Nanobody design against a peptidase C26 family protein

Target, a peptidase C26 family protein from Actinomycetes: MNDERPVIAVTLDFSILPGFVHWKDMFRGLVAADAVPLAIDCGRPRTDLEHLLSTVDGLLISGGSDVDPALYGGDTNDPLVTRINRDLDENELTALRIARTRGIPVLAICRGAQLTNVALGGTLYADLARDRQGETRHSRSEKALARALHLVTIEAGTLLAKWMGVDGTVAVNSQHHQGIRVLASSARAAAYTDDGLTEAFEIDDEDIVAVQWHPEVLWRTEAHAMQLLRGFANRCAQSALGV

Starting nanobody, numbered sequentially along the chain: QVQLQESGGGLVAAGGSLRLSCAASGNLDDILRIGWYRQAPGKERELVASITDNGRTGYADSVKGRFTISRDNAKNTVYLAMASLKPEDTAVYYCAAVVAGKNIGTPRKRGEPDYWGQGTQVTVSS

Computed backbone of the complex, before any changes:
Amino acid sequence: MNDERPVIAVTLDFSILPGFVHWKDMFRGLVAADAVPLAIDCGRPRTDLEHLLSTVDGLLISGGSDVDPALYGGDTNDPLVTRINRDLDENELTALRIARTRGIPVLAICRGAQLTNVALGGTLYADLARDRQGETRHSRSEKALARALHLVTIEAGTLLAKWMGVDGTVAVNSQHHQGIRVLASSARAAAYTDDGLTEAFEIDDEDIVAVQWHPEVLWRTEAHAMQLLRGFANRCAQSALGV
Amino acid sequence: QVQLQESGGGLVAAGGSLRLSCAASGNLDDILRIGWYRQAPGKERELVASITDNGRTGYADSVKGRFTISRDNAKNTVYLAMASLKPEDTAVYYCAAVVAGKNIGTPRKRGEPDYWGQGTQVTVSS
Repeated sequence: MNDERPVIAVTLDFSILPGFVHWKDMFRGLVAADAVPLAIDCGRPRTDLEHLLSTVDGLLISGGSDVDPALYGGDTNDPLVTRINRDLDENELTALRIARTRGIPVLAICRGAQLTNVALGGTLYADLARDRQGETRHSRSEKALARALHLVTIEAGTLLAKWMGVDGTVAVNSQHHQGIRVLASSARAAAYTDDGLTEAFEIDDEDIVAVQWHPEVLWRTEAHAMQLLRGFANRCAQSALGV
Repeated sequence: QVQLQESGGGLVAAGGSLRLSCAASGNLDDILRIGWYRQAPGKERELVASITDNGRTGYADSVKGRFTISRDNAKNTVYLAMASLKPEDTAVYYCAAVVAGKNIGTPRKRGEPDYWGQGTQVTVSS
């Protein structure tokens, strides 16, 4: 019997907050999942993340700017990589490291999934349209994010499938021009497109799940998105008590 | 590093009570939670109760309403008050701690405590 809702830290960048609807929907989605979201501005230098993360039950690494190619051996002069915020990268890498050491469950979304893969030693396509030819479209205007754009196959027996309550083919939204190129060797791919792009991965025994789509936008209309947020929140509550 | 010392075990008649103590010493500022685990003969070790550094508690279904975990911060001691004991509660009881670490690249696996005590035997006679 747990009477207390899990507190979930959400990394975000306050410098773009007024125009970034994903964070408003994310907070509302976490509340709908019976959690208490706590915003952490990672867009500026921080030295207090160890203390902050000792007080929360879960970590959500949210979307935002492109990941600095220096972190995965990419081209630092790439003209299609824009709006890098090195403080955001550094703080999210630090938060992930702390969460892993403390055993705090992690859900990483969109940019968060890309950053998590890079933190674990993987690489990214800097721009999918230029660097990878596939049939699946991954970008649409922000106003269209409430609609599914393409299909992914959720692998049975994964932690992702357990949190979502479903496996097999689901329709997801998409708003990203980068994508996972080499998945970190410690991670298991958990979802992919028909043309083979990794769209989710996990580290099962560390309670880390990463998705490339935006469940925080879809949760009002798609059961699988709401269930992903609930599965994550439930895991955070159980983990806080040692289960 | 943290050291844990259990005490308070023994033989008790069914329906009776015991209170176990877990005294913690060492680098205590980093403790995130302390849990009581038990292992009956031929069975796997199971979490019985836990208490976090901010005072949240959790219990296994098999002991809810009968066991209470509490902490005395002045004595750095966690207690497990066991009431209405049943023969099925017979086990070696272990105290275990999860601590904060700064060991980059050494992740914690799900549910794994960092430090264990030596254990104390609880035997409930019918």

All structures and changes in binding described here were predicted by computation, and none was checked by experiment.

Trial 1. R33S, in CDR1, was expected to reduce affinity, so the starting design remained the template. The binder's R33 had rested against target G242, and with serine there the model could not place the nanobody reliably. A side chain this short probably could not reach the target's C-terminal end.

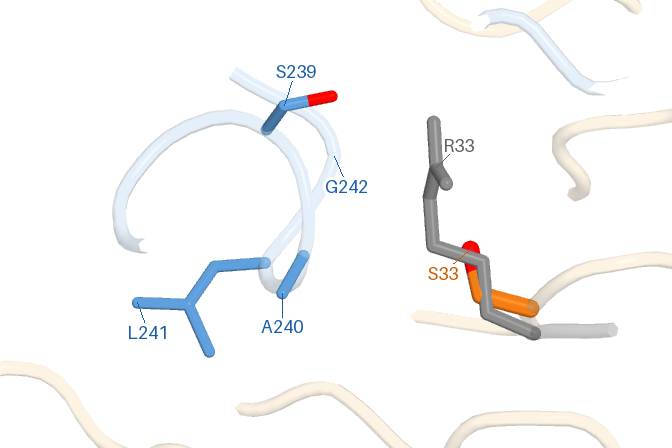
R33S with target S239, A240, L241 and G242, showing the old side chain in gray, the new one in orange and target residues in blue. Here and below, any dashes link polar atoms that lie close in one sampled model; the text follows the consensus of the predictions, so the two can differ.

Trial 2. D53Y/G101Y, in CDR2 and CDR3, gave a much poorer predicted binder and was dropped. In the template, D53 had no stable partner and G101 only grazed target E50. The variant had no dependable binding mode, which such sparse contacts did not explain. One of the aromatic rings may have crowded the interface or distorted its loop.

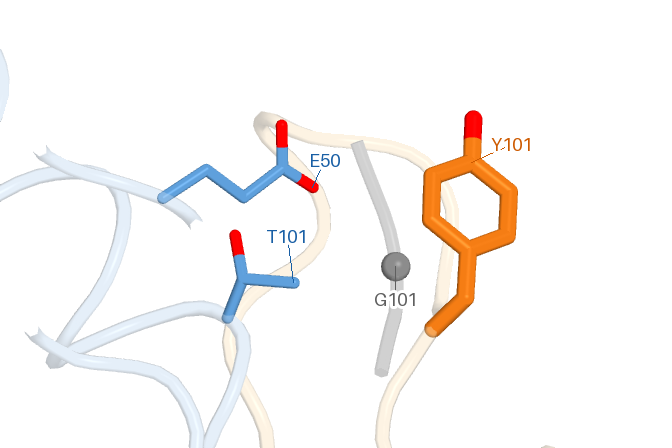
G101Y on the binder, with target E50 and T101.

Trial 3. With T52N/T106K, in CDR2 and CDR3, the nanobody was less likely to bind, by the model, and the template stood. The binder's T52 had lightly touched target A240, and its T106 had brushed target T101. No trustworthy complex emerged, so the effect of the new amide could not be separated from that of the long, charged lysine.

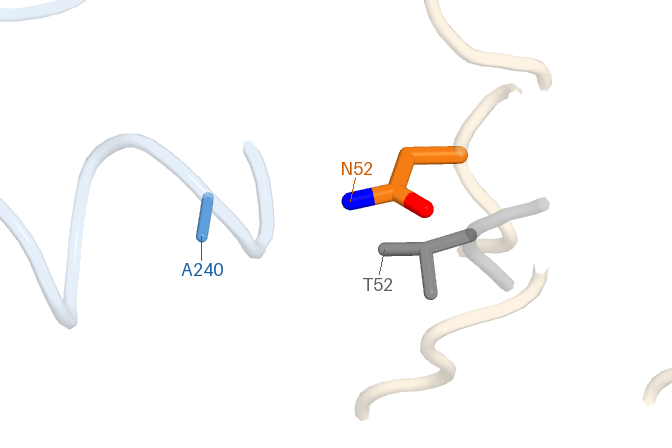
T52N on the binder, with target A240.

Trial 4. R33L/P107G was expected to reduce affinity sharply and was discarded. The binder's R33 had lain against target G242, and P107 in CDR3 against target R100 and E206, whereas the variant's placement was uncertain. Glycine removed both the packing surface and the rigidity of proline, a plausible cost, although losing arginine's reach and charge could also have mattered.

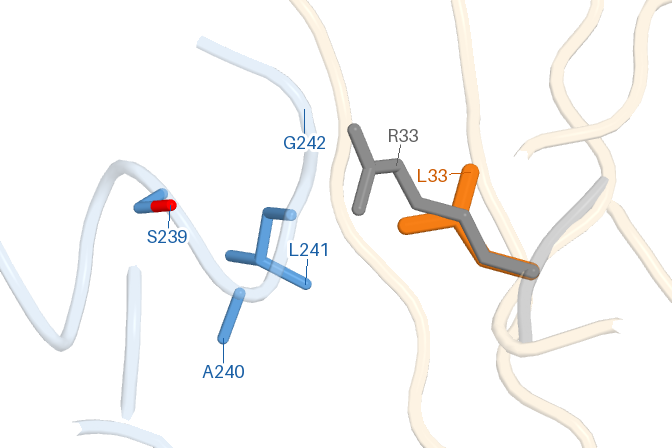
R33L with target S239, A240, L241 and G242, the variant laid onto the earlier design's pose.

Trial 5. D53T/T106V left predicted binding about the same and was not adopted. Binder position 53 still had no lasting contact. V106, shaped like threonine but lacking its hydroxyl, skimmed target R100 as well as T101, while the binder's I104 lost its packing against target R97. Neither the charge at 53 nor the hydroxyl at 106 appeared essential.

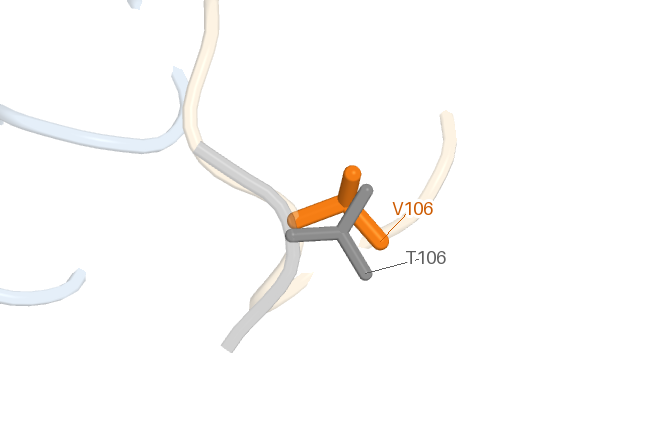
T106V on the binder, with no target residue close enough to be drawn.

Trial 6. A100K/I104L, both in CDR3, was predicted to boost binding and became the template. Binder position 100 exchanged a faint contact with target R102 for one with target S54. Where I104 had packed against target R97, leucine only brushed E50, R97 and T101. Elsewhere, the binder's R33 gained a hydrogen bond to the backbone of target S239. The benefit may have come from a small shift in how the nanobody sat, and neither edit could be credited alone.

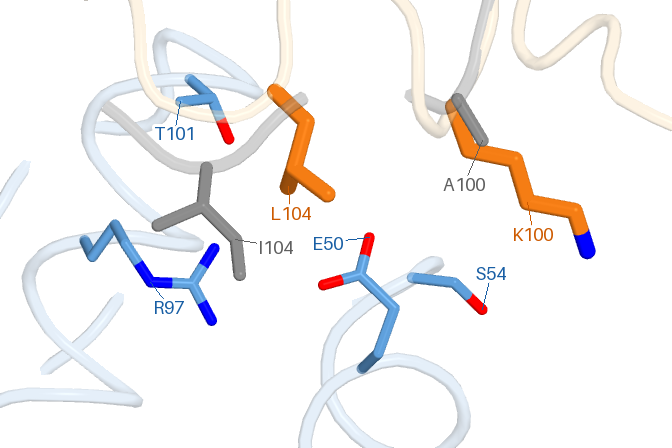
A100K/I104L with target E50, S54, R97 and T101, the old binder laid onto the new pose.

Trial 7. D53S/K109R made a poorer predicted binder and was set aside. Serine lost the slight contact between the binder's D53 and target T55. In CDR3, R109 formed a salt bridge with target D205, which lysine had hardly reached in this template. The contacts did not account for the decline, and they showed that an added salt bridge need not mean a better design.

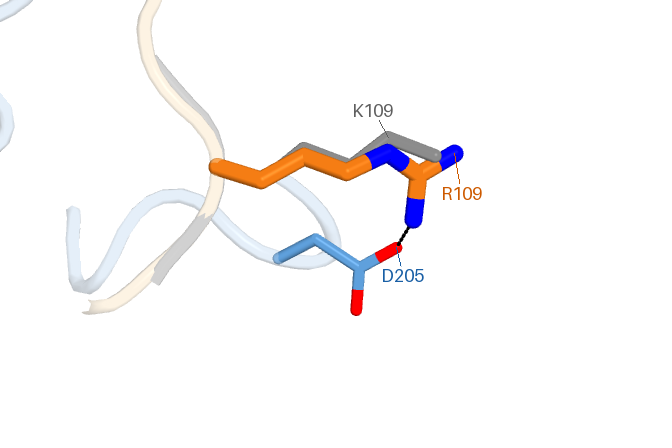
K109R on the binder, with target D205.

Trial 8. R56S/Y59V, in CDR2, was predicted to diminish binding greatly and was rejected. The binder's R56 had packed against target E4 and formed salt bridges with E4 and D57, while its Y59 made only glancing contact with target M1. The model found no convincing arrangement for the variant. Losing the long cation at this acidic patch seemed the likelier cause, though the edits were not separated.

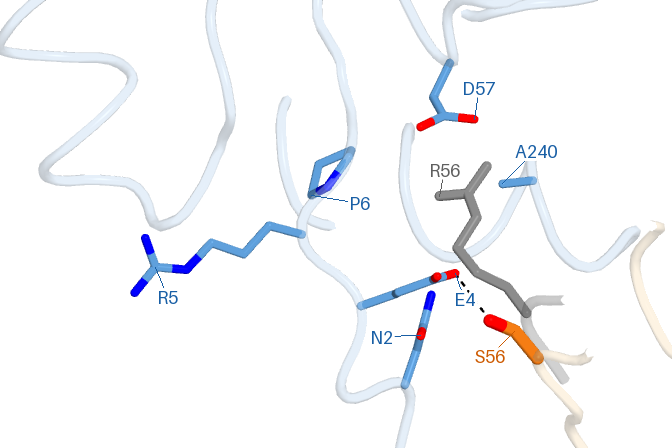
R56S on the binder, with target N2, E4, R5, P6, D57 and A240.

Trial 9. K100A/P113V, in CDR3, was expected to enhance affinity and was carried forward, leaving I104L/P113V as the template's differences from the start. The restored A100 again grazed target R102 instead of S54, and binder position 113 had no steady target contact as either residue. Hydrogen bonds to the target backbone were lost, from R33 to S239 and from R108 to T101 and R102, so the contacts did not explain the gain. Replacing proline may have let the base of the loop settle more favorably.

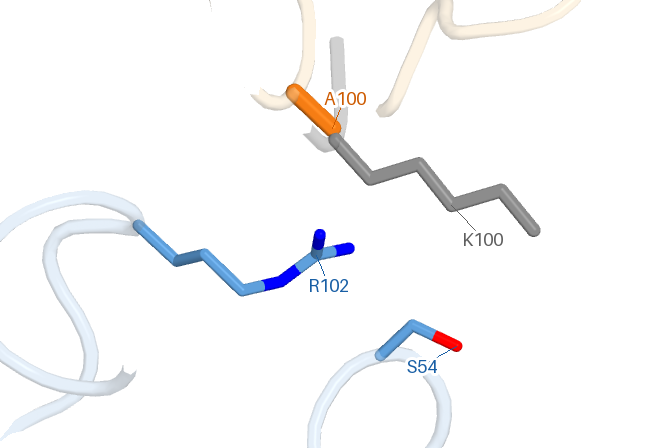
K100A on the binder, with target S54 and R102.

Trial 10. Y59I/R108E left the nanobody far less likely to bind, by the model, and was not kept. The binder's Y59 had no persistent contact in this template. Its R108, in CDR3, had shared a backbone-to-backbone hydrogen bond with target R100 and lain across R102 and G103. The variant could not be positioned with confidence. Glutamate probably fitted poorly because it offered less packing surface and brought negative charge to the end of a target helix, where exposed carbonyls favor a cation.

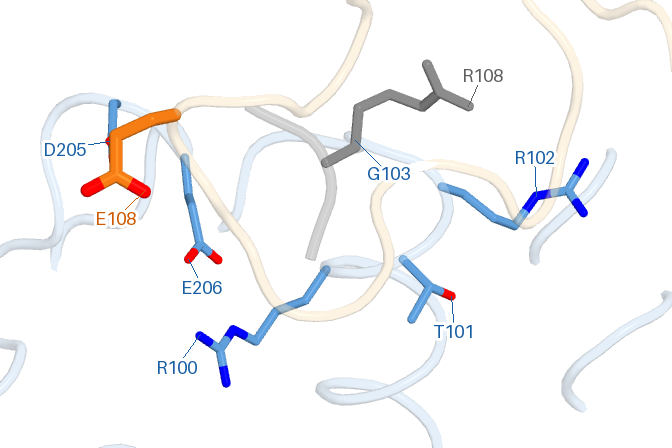
R108E with target R100, T101, R102, G103, D205 and E206, the variant laid onto the earlier design's pose.

Trial 11. P107D alone produced a much poorer predicted binder, and the template was unchanged. The binder's proline had nestled against target R100 and E206, and with aspartate no reliable complex was found. Repulsion from E206 was possible, but the loss of proline's shape and stiffness would also fit the result with uncharged glycine in trial 4.

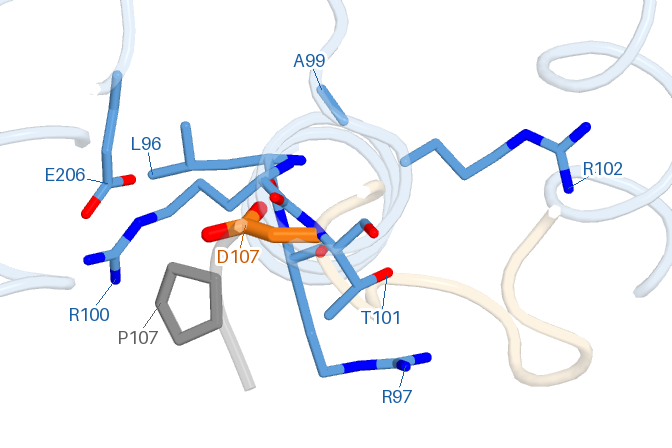
P107D with target L96, R97, A99, R100, T101, R102 and E206, the variant laid onto the earlier design's pose.

Trial 12. T52I/R56S, in CDR2, was expected to reduce affinity substantially and was dropped. The binder's I52 kept threonine's marginal contacts with target A240 and L241. S56 hydrogen-bonded to the backbone of target M1 but gave up arginine's salt bridge with D57 and its packing against E4. The binder's P107 also lost its packing with target E206. Together with trial 8, this suggested that a small neutral residue could not replace R56, although R56S was never tried alone.

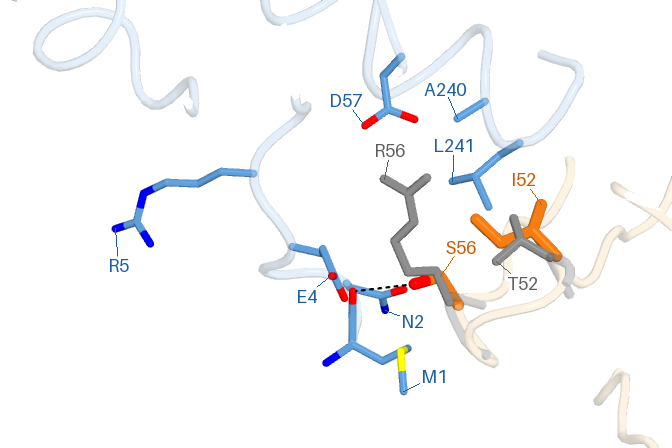
T52I/R56S on the binder, with target M1, N2, E4, R5, D57, A240 and L241.

Trial 13. G55N/G105S, in CDR2 and CDR3, had little effect on predicted affinity, and the template was retained. N55 lost the hydrogen bond from the binder's backbone to target N2, while S105 touched target T101 as lightly as glycine had. Both sites seemed to have room for a small polar side chain, and the bond to N2 appeared dispensable.

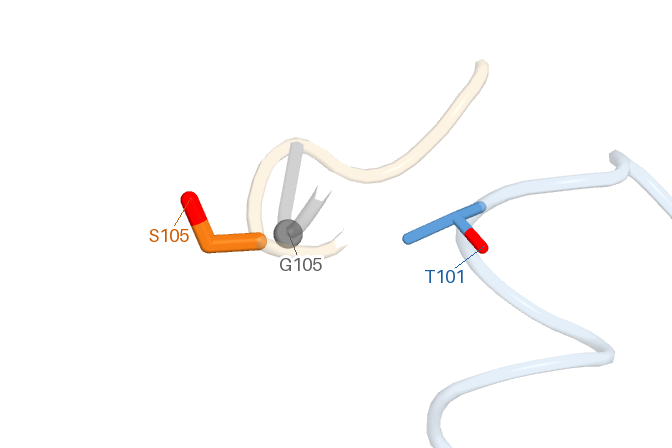
G105S on the binder, with target T101.

Trial 14. G101R, in CDR3, gave a better predicted binder and entered the template. The binder's glycine had made no consistent contact, whereas arginine lay against target T101. As a lone edit, it could be credited with the gain, which probably came from a long side chain reaching the target helix. No salt bridge was modelled for it, so any role for its charge remained unclear.

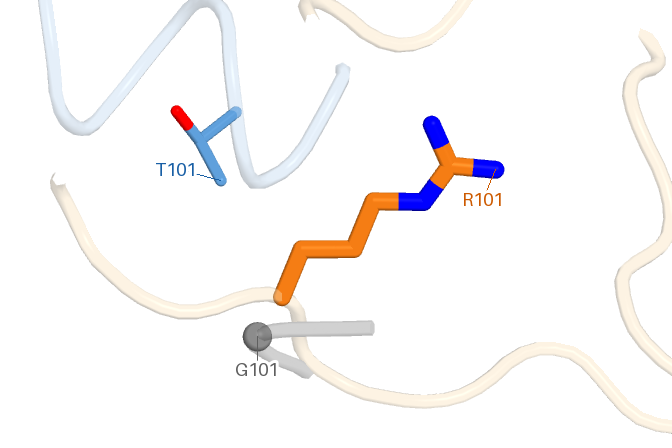
G101R on the binder, with target T101.

Trial 15. N103D/K109E, in CDR3, was predicted to diminish binding severely and was rejected. The binder's K109 had formed salt bridges with target D205 and E206, while E109 still lay against D205 but now set like charges side by side. The binder's N103 had skimmed target E50, R97, I98 and T101, and D103 kept only the touch on T101. New packing and a backbone hydrogen bond between the binder's L104 and target T101 did not compensate. Charge reversal beside the acidic loop was the most plausible cause, though N103D may have contributed.

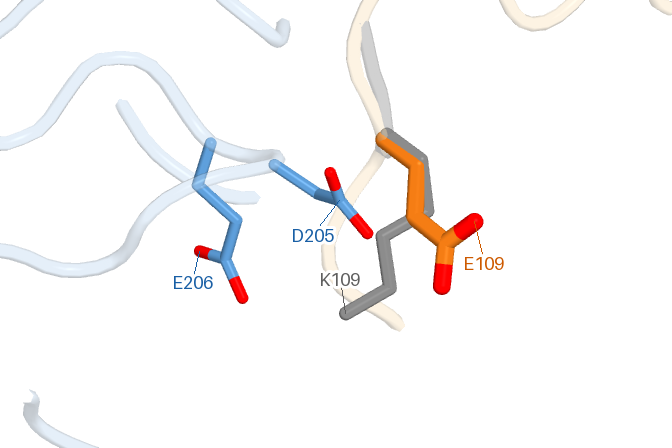
K109E on the binder, with target D205 and E206.

The best design came from trial 14 and carried G101R/I104L/P113V. It was a far better predicted binder than the start, with a confidently modelled interface.

Final sequence: QVQLQESGGGLVAAGGSLRLSCAASGNLDDILRIGWYRQAPGKERELVASITDNGRTGYADSVKGRFTISRDNAKNTVYLAMASLKPEDTAVYYCAAVVARKNLGTPRKRGEVDYWGQGTQVTVSS

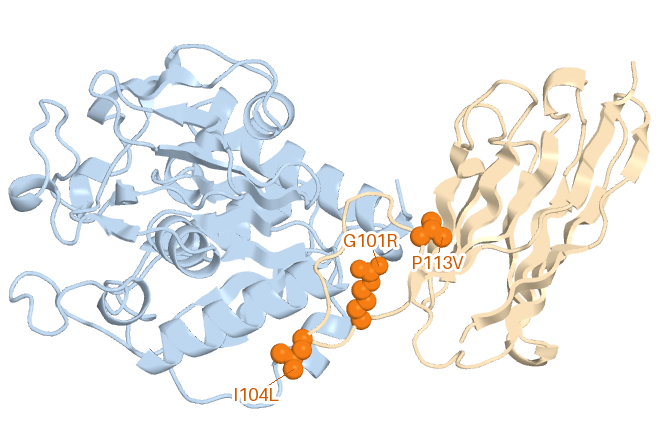
The whole final complex, with the target in pale blue, the binder in pale orange and the G101R/I104L/P113V side chains as orange spheres.

The predictions favored a binder that met the target's acidic loops with long, positive side chains. The binder's R56 paired with target D57, K109 with D205 and E206, and R110 with D204 and D207. R110 also bonded to that loop's backbone, but it sat near the like charge of target R235 and was never varied. Along the target's R100 to G103 stretch, the model favored a rigid proline at binder position 107 and arginines at 101 and 108. At the target's C-terminal end, the binder's R33 and framework L47 supplied packing, and its S50 hydrogen-bonded to the backbone of L241. Of these, only R33 was probed.

The predictions argued against acidic residues at binder positions 107 to 109 and against shortening R33 or R56, although only P107D and R33S were isolated. Modest changes at 55, 105 and 106 could be tolerated, while results at 53 were mixed. Overall, the model favored keeping the charged contacts and P107 intact and refining the CDR3 residues around them, with arginine at 101 and, on the weaker evidence of paired edits, leucine at 104 and valine at 113.